# Side chains at the interface of a minibinder and L-rhamnose mutarotase

The starting design was an 85-residue minibinder that lay with its third and fourth helices against a largely helical surface of its target, L-rhamnose mutarotase from Alcaligenaceae. All structures and binding outcomes here came from computer prediction, and none was measured in the laboratory.

Target sequence: MKTCMMLDLKDDEQLIQEYECWHRQVWPEVQAQFSEYGVLSIDIYRLGTRLCMVMETDDTCFDAAAFKQAQLSNSRVQEWERLMWCFQAPTPWTPEGEKWVEAHCIYQFSAEY

Starting design: SIAGLSLEEAVARVEAYIEKNRVSAEGAREILEAFRAMWRVVEAGGSPEEYERHYARLSELLRKYIGSFDDRFEILPLISARAAQ

Backbone model:
């Protein structure tokens, strides 16, 4: 299953550059947890101060609640999340206390052969 | 990977970049103070607010004294380079 998640960045050109550079060396412990819980791929796109994260998950084994709990209980992942918040900001639609917000999918096309 | 450094090993690497960039004695003191403060926040697992405040301070000082983005980004990841325990 593919989901699109939204988040903003602080409007500071230098912090934006640092944010992108931090993603060239995402910590192995963070990536290991993605693999362990059935995350097949993550792509993060930026346009100005808005981010779009596309996450693909294995429908046969991915459990969003279990994944969330695993992230909360992993101290290295939590260090990464605290560091990332140095650059990140809520969108106008982000509920209080949340970060990434799922965008509503309004159209899909698949080329079947 | 830069994981597995003691604080003083990380400081020594920061000092090498301070020297490379010919940072004044005043700038060196400010950067090292901010780096040590941020290191302690990471080590203690500080609040999101503490991370944000200390990171911003360190980044601002680096921008003030070091013109090279590449050199600034050789320093910044050292904040998370500590050895386990």
């Amino acid at each position: 299953m593919k989901t699109c998640m939204m988040l903003d960045l602080k409007d500071d050109e230098q912090l934006i550059q640092e944010y992108e550079c931090w993603h060239r060396q995402v910590w192995p412990e963070v990536q290991a947890q993605f693999s362990e819980y059935g995350v097949l791929s993550i792509d993060i796109y930026r346009l100005g101060t808005r981010l779009c994260m596309v996450m693909e998950t294995d429908d046969t084994c991915f459990d969003a609640a279990a994944f969330k709990q695993a992230q909360l209980s992993n101290s290295r992942v939590q260090e990464w999340e605290r560091l990332m918040w140095c650059f990140q900001a809520p969108t106008p639609w982000t509920p209080e206390g949340e970060k990434w917000v799922e965008a509503h999918c309004i159209y899909q096309f698949s080329a079947e052969y | 990977s830069i994981a597995g450094l003691s604080l003083e090993e990380a400081v020594a690497r920061v000092e090498a970049y301070i020297e490379k960039n010919r940072v004044s004695a005043e700038g060196a003191r400010e950067i090292l103070e901010a780096f040590r403060a941020m290191w302690r926040v990471v080590e203690a697992g500080g609040s999101p607010e503490e991370y944000e405040r200390h990171y911003a301070r360190l980044s601002e000082l680096l921008r003030k004294y070091i013109g090279s983005f590449d050199d600034r980004f050789e320093i910044l990841p050292l904040i998370s380079a500590r050895a386990a325990q």

Binder helix 3 reached the target's Lys10, Glu18, Trp22 and the stretch from Arg82 to Phe87, while helix 4 ran mainly along the target from Gln14 to Trp27. Each variant carried one swap and was compared with the baseline, the best design up to that point.

## The surface around the target's Glu18 and Trp22

With glutamine in place of the binder's Ser80, predicted affinity declined from the baseline. Serine had rested against the target's Trp27, and the longer glutamine also reached Trp22 and Leu83. However, binder Ile79 lost its contact with Trp22, and binder Tyr51 lost Leu83. The newcomer seemed to displace its neighbors from surfaces they already covered.

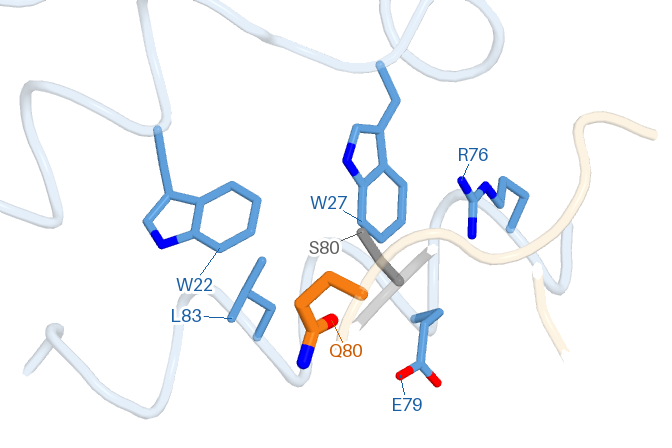
Glutamine (orange) in place of binder Ser80 (gray), with the target's Trp22, Trp27 and Leu83 in blue. Here and below, any dashes link polar atoms that lie close in one sampled model; the discussion ignores those that don't recur across predictions.

In the presence of leucine in place of the binder's Phe73, predicted binding appeared greatly diminished. Phenylalanine had lain against the target's Glu18, Cys21 and Trp22, but the variant yielded no reliable bound structure. Leucine kept the hydrophobic character, so the missing ingredient may have been the broad, flat ring.

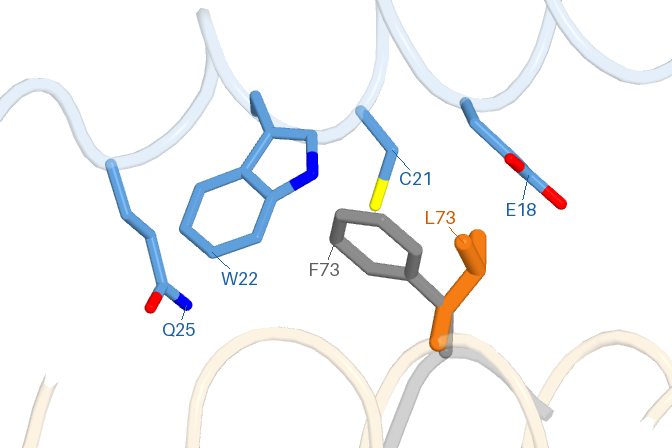
Leucine in place of binder Phe73, with target Glu18, Cys21 and Trp22.

The verdict on glutamine in place of the binder's Tyr55 was sharply reduced predicted binding. Tyrosine had hydrogen-bonded to the target's Glu18 and Trp22 while packing against Glu18, Leu83, Cys86 and Phe87. The variant could not be placed with confidence. Glutamine could offer hydrogen bonds, but presumably lacked the reach and ring surface to span this site.

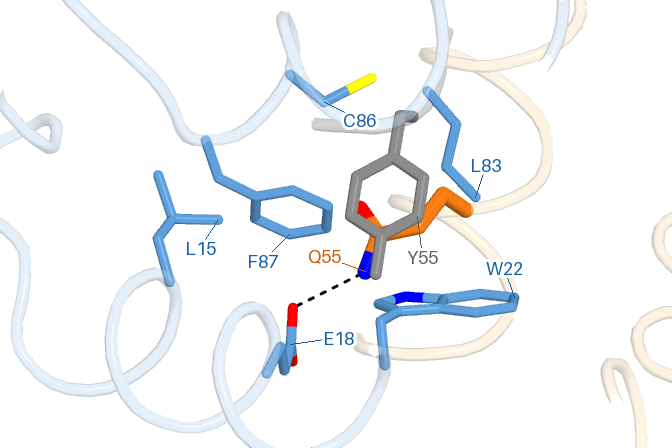
Glutamine in place of binder Tyr55, with target Glu18, Trp22, Leu83 and Phe87.

A variant with tyrosine in place of the binder's Phe73 had much weaker computed binding. The only addition was a hydroxyl, yet no dependable complex emerged. The site beside the target's Cys21 and Trp22 may have had no room or partner for that polar tip.

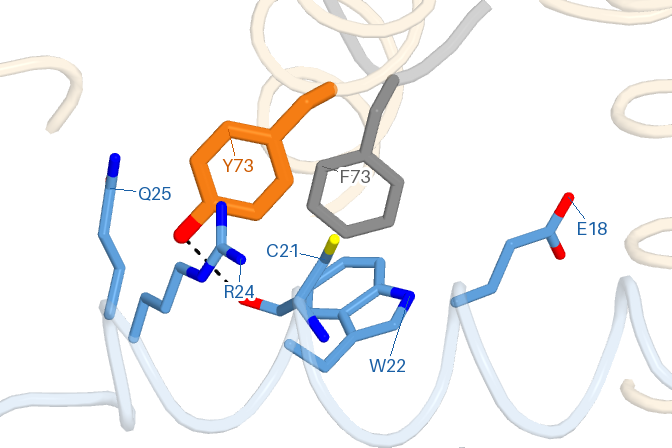
Tyrosine in place of binder Phe73, with target Cys21, Trp22 and Gln25.

With arginine in place of the binder's Ile79, predicted affinity fell far below the baseline. Isoleucine had packed against the target's Trp22, whereas the variant's position on the target was uncertain. A long, charged side chain was probably a poor match for this nonpolar contact.

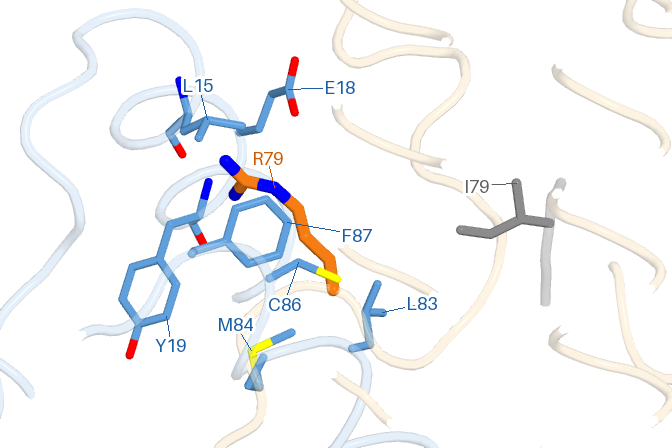
Arginine in place of binder Ile79, laid onto the earlier design's pose, with target Glu18, Tyr19 and Leu83.

With histidine in place of the binder's Phe73, modelled binding appeared diminished. The smaller, more polar ring kept the target's Cys21 but let go of Glu18 and Trp22. Binder Phe69 and Leu76 also came away from Glu18, and Phe69 from target Gln17. Binder Arg63 gained a salt bridge to Glu18, and binder Val42 met target Glu79, evidently without making up the loss. Histidine fared better than leucine or tyrosine, perhaps because it was flat without being too long.

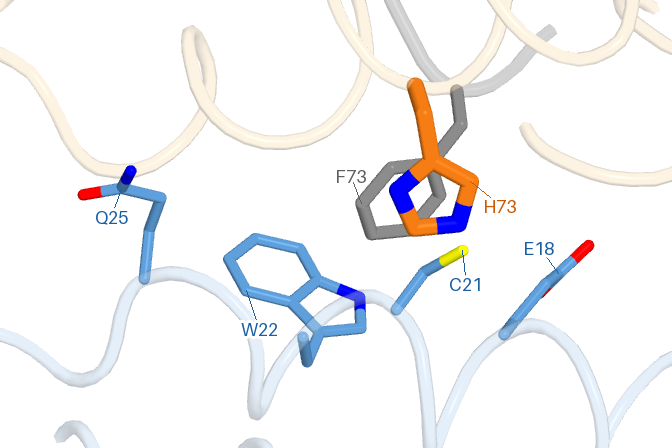
Histidine in place of binder Phe73, with target Glu18, Cys21 and Trp22.

The verdict on valine in place of the binder's Ile79 was a large reduction in predicted binding. One carbon shorter, valine made no consistent contact with the target, and binder Tyr55 and Leu76 stopped packing against target Glu18. Together with arginine, this suggested that the position needed a nonpolar side chain long enough to reach the target's Trp22.

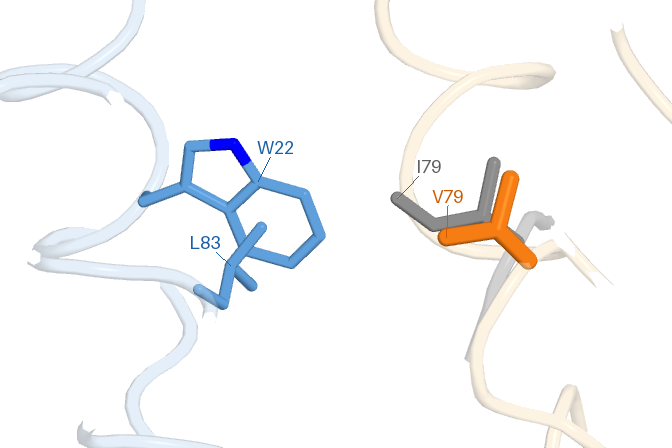
Valine in place of binder Ile79, with target Trp22 and Leu83.

A variant with tryptophan in place of the binder's Tyr55 was predicted to bind far more weakly, and no trustworthy arrangement of the two proteins was found. The bulkier ring may not have fitted between the target's Trp22 and Phe87, and it had no hydroxyl to reproduce tyrosine's hydrogen bonds. The starting design was still the baseline.

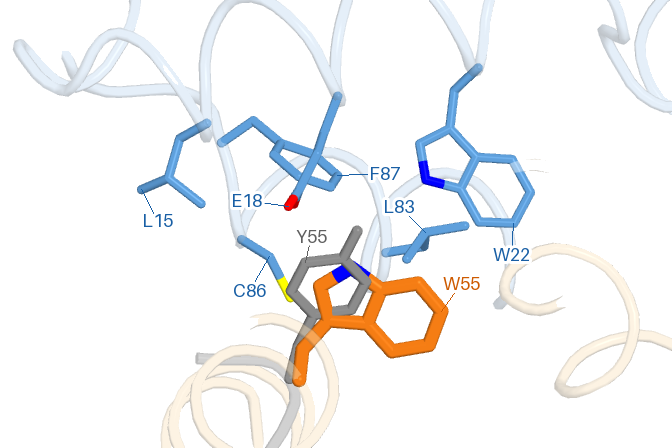
Tryptophan in place of binder Tyr55, with target Glu18, Trp22, Cys86 and Phe87.

## Along binder helix 3

With glutamate in place of the binder's Pro48, predicted affinity improved over the baseline. Proline had touched only the target's Arg82. Glutamate kept that contact, added packing against Trp85 and formed a salt bridge with Lys99. Its length and negative charge appeared to suit this basic patch, and the variant became the baseline.

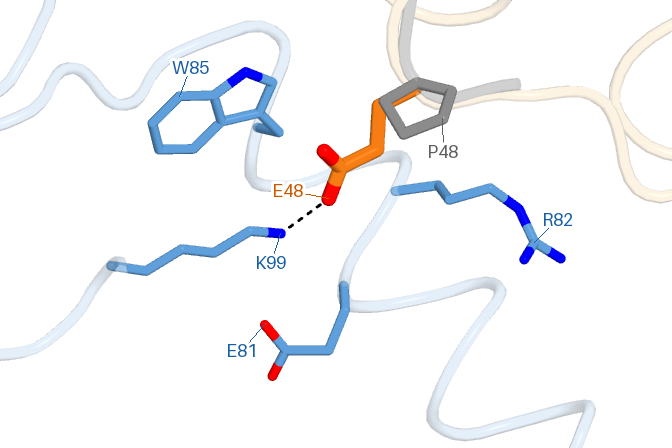
Glutamate in place of binder Pro48, with target Arg82, Trp85 and Lys99.

In the presence of alanine in place of the binder's Glu52, predicted binding appeared essentially unaffected. The salt bridge to the target's Lys10 disappeared, leaving alanine just grazing Lys10 and Cys86, while binder Tyr55 picked up target Leu15. Either the bridge was worth little, as is common when water competes for the charges, or the new packing offset it. Glu52 was retained.

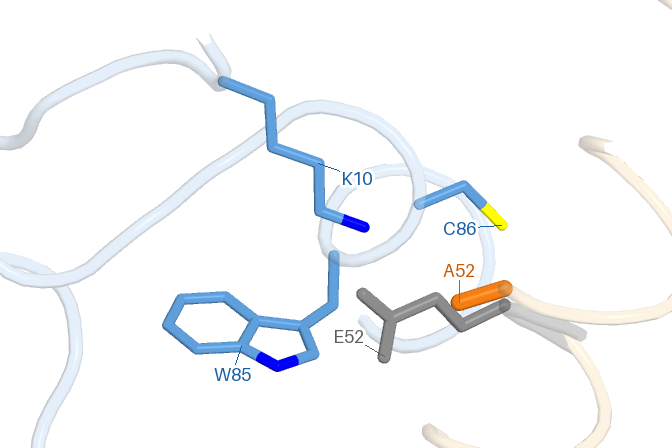
Alanine in place of binder Glu52, with target Lys10 and Cys86.

The verdict on phenylalanine in place of the binder's Tyr55 was greatly reduced computed binding. The ring still lay against the target's Leu83, Cys86 and Phe87, but the hydrogen bonds to Glu18 and Trp22 vanished, along with the packing on Glu18. Binder Ser59 lost its own hydrogen bond to Glu18 too. Since only the hydroxyl had been removed, that group probably anchored a small polar network.

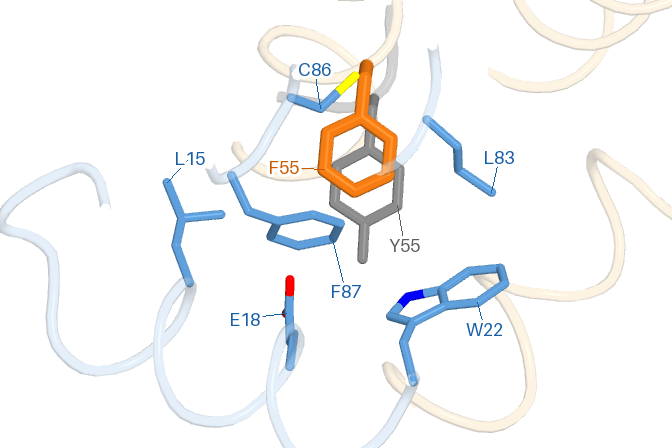
Phenylalanine in place of binder Tyr55, with target Glu18, Trp22, Leu83, Cys86 and Phe87.

A variant with arginine in place of the binder's Tyr51 had far weaker predicted binding. Tyrosine had packed against the target's Arg82 and Leu83, and the variant gave no credible binding mode. Losing the ring and bringing a positive charge near that target arginine could both have contributed.

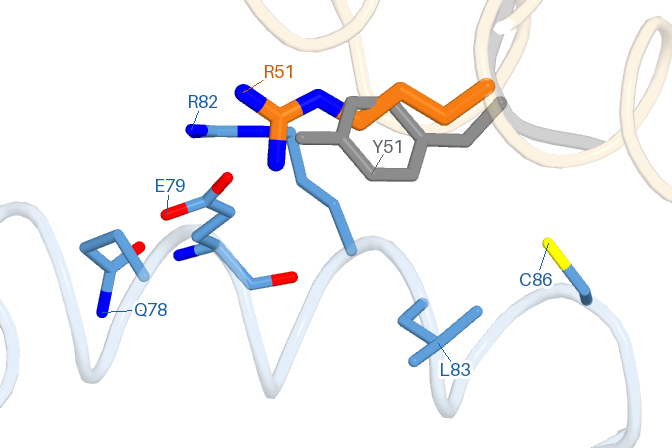
Arginine in place of binder Tyr51, laid onto the earlier design's pose, with target Arg82 and Leu83.

## Binder helix 4 and the loop before helix 3

With arginine in place of the binder's Phe73, predicted affinity declined steeply. Of the ring's target partners only Cys21 remained, and the new charge sat near the target's Arg24, where repulsion was likely. Binder Arg63 traded its salt bridge with target Asp12 for one with Glu18, and the backbone of binder Ser80 bonded to target Arg76. Meanwhile, binder Phe69 left Glu18 and binder Arg72 released target Gln14. As with histidine, the disturbance spread beyond the swapped position.

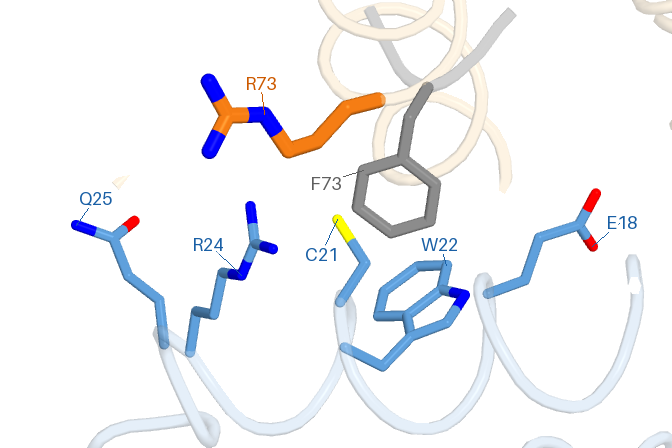
Arginine in place of binder Phe73, with target Cys21, Trp22 and Arg24.

In the presence of glutamine in place of the binder's Gly46, modelled binding appeared about the same. This loop residue hydrogen-bonded to the target's Arg82 through its backbone both before and after, which probably explained why the side chain mattered little. Glycine stayed.

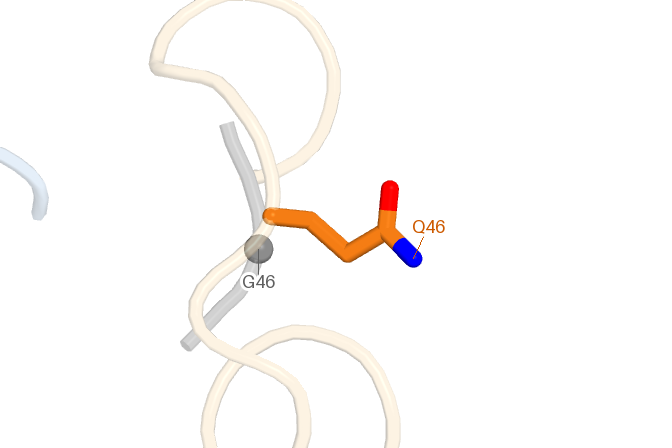
Glutamine in place of binder Gly46, with no target residue close enough to be drawn.

The verdict on lysine in place of the binder's Arg72 was reduced predicted binding. Arginine had hydrogen-bonded to the target's Gln14, whereas lysine formed a salt bridge with Glu18 instead. The charge was conserved, so arginine's longer reach and broader hydrogen-bonding group may have made the difference.

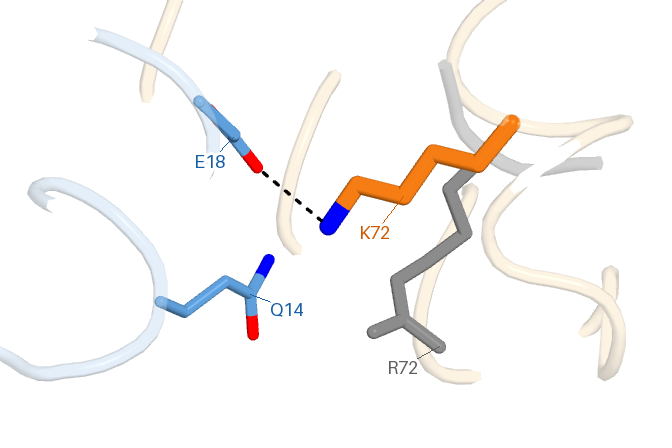
Lysine in place of binder Arg72, with target Gln14 and Glu18.

A variant with lysine in place of the binder's Pro77 had enhanced predicted binding. Proline had packed against the target's Trp22 and Gln25. Lysine kept the Trp22 contact and hydrogen-bonded to Gln25, a fitting use of its hydrocarbon stem and polar tip. Removing a proline from within helix 4 may also have steadied the helix. This swap was carried forward.

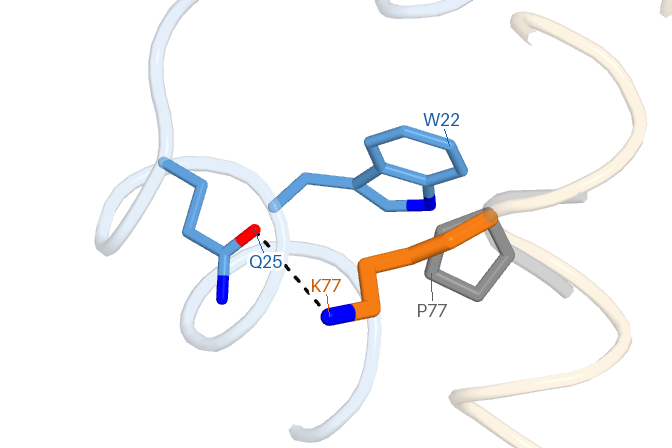
Lysine in place of binder Pro77, with target Trp22 and Gln25.

## What the target wanted from a binder

The best design combined glutamate in place of Pro48 with lysine in place of Pro77. Its interface was modelled with confidence, and its predicted binding was far better than that of the start.

Final design: SIAGLSLEEAVARVEAYIEKNRVSAEGAREILEAFRAMWRVVEAGGSEEEYERHYARLSELLRKYIGSFDDRFEILKLISARAAQ

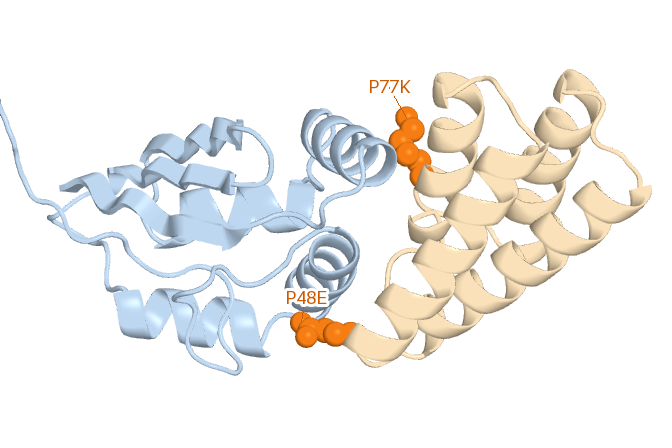
The final complex, with the target in pale blue, the binder in pale orange and the side chains that differ from the start as orange spheres.

The predictions favored a closely fitted core on the binder. Position 55 needed tyrosine, with its hydroxyl at the target's Glu18 and Trp22 and its ring against Leu83, Cys86 and Phe87. Position 73 needed phenylalanine over the target's Cys21 and Trp22, and position 79 did best with isoleucine against Trp22. Tyrosine was preferred at position 51, though only arginine was tried against it.

Around that core, the predictions favored long polar side chains with a suitable partner: glutamate at binder position 48 for target Lys99, lysine at 77 for target Gln25, and arginine at 72 for target Gln14. Binder positions 46 and 52 tolerated the swaps tried. The changes to avoid were positive charge at binder positions 51, 73 and 79, extra bulk at 80, and even small additions or deletions in the core, where a single hydroxyl or carbon greatly weakened predicted binding.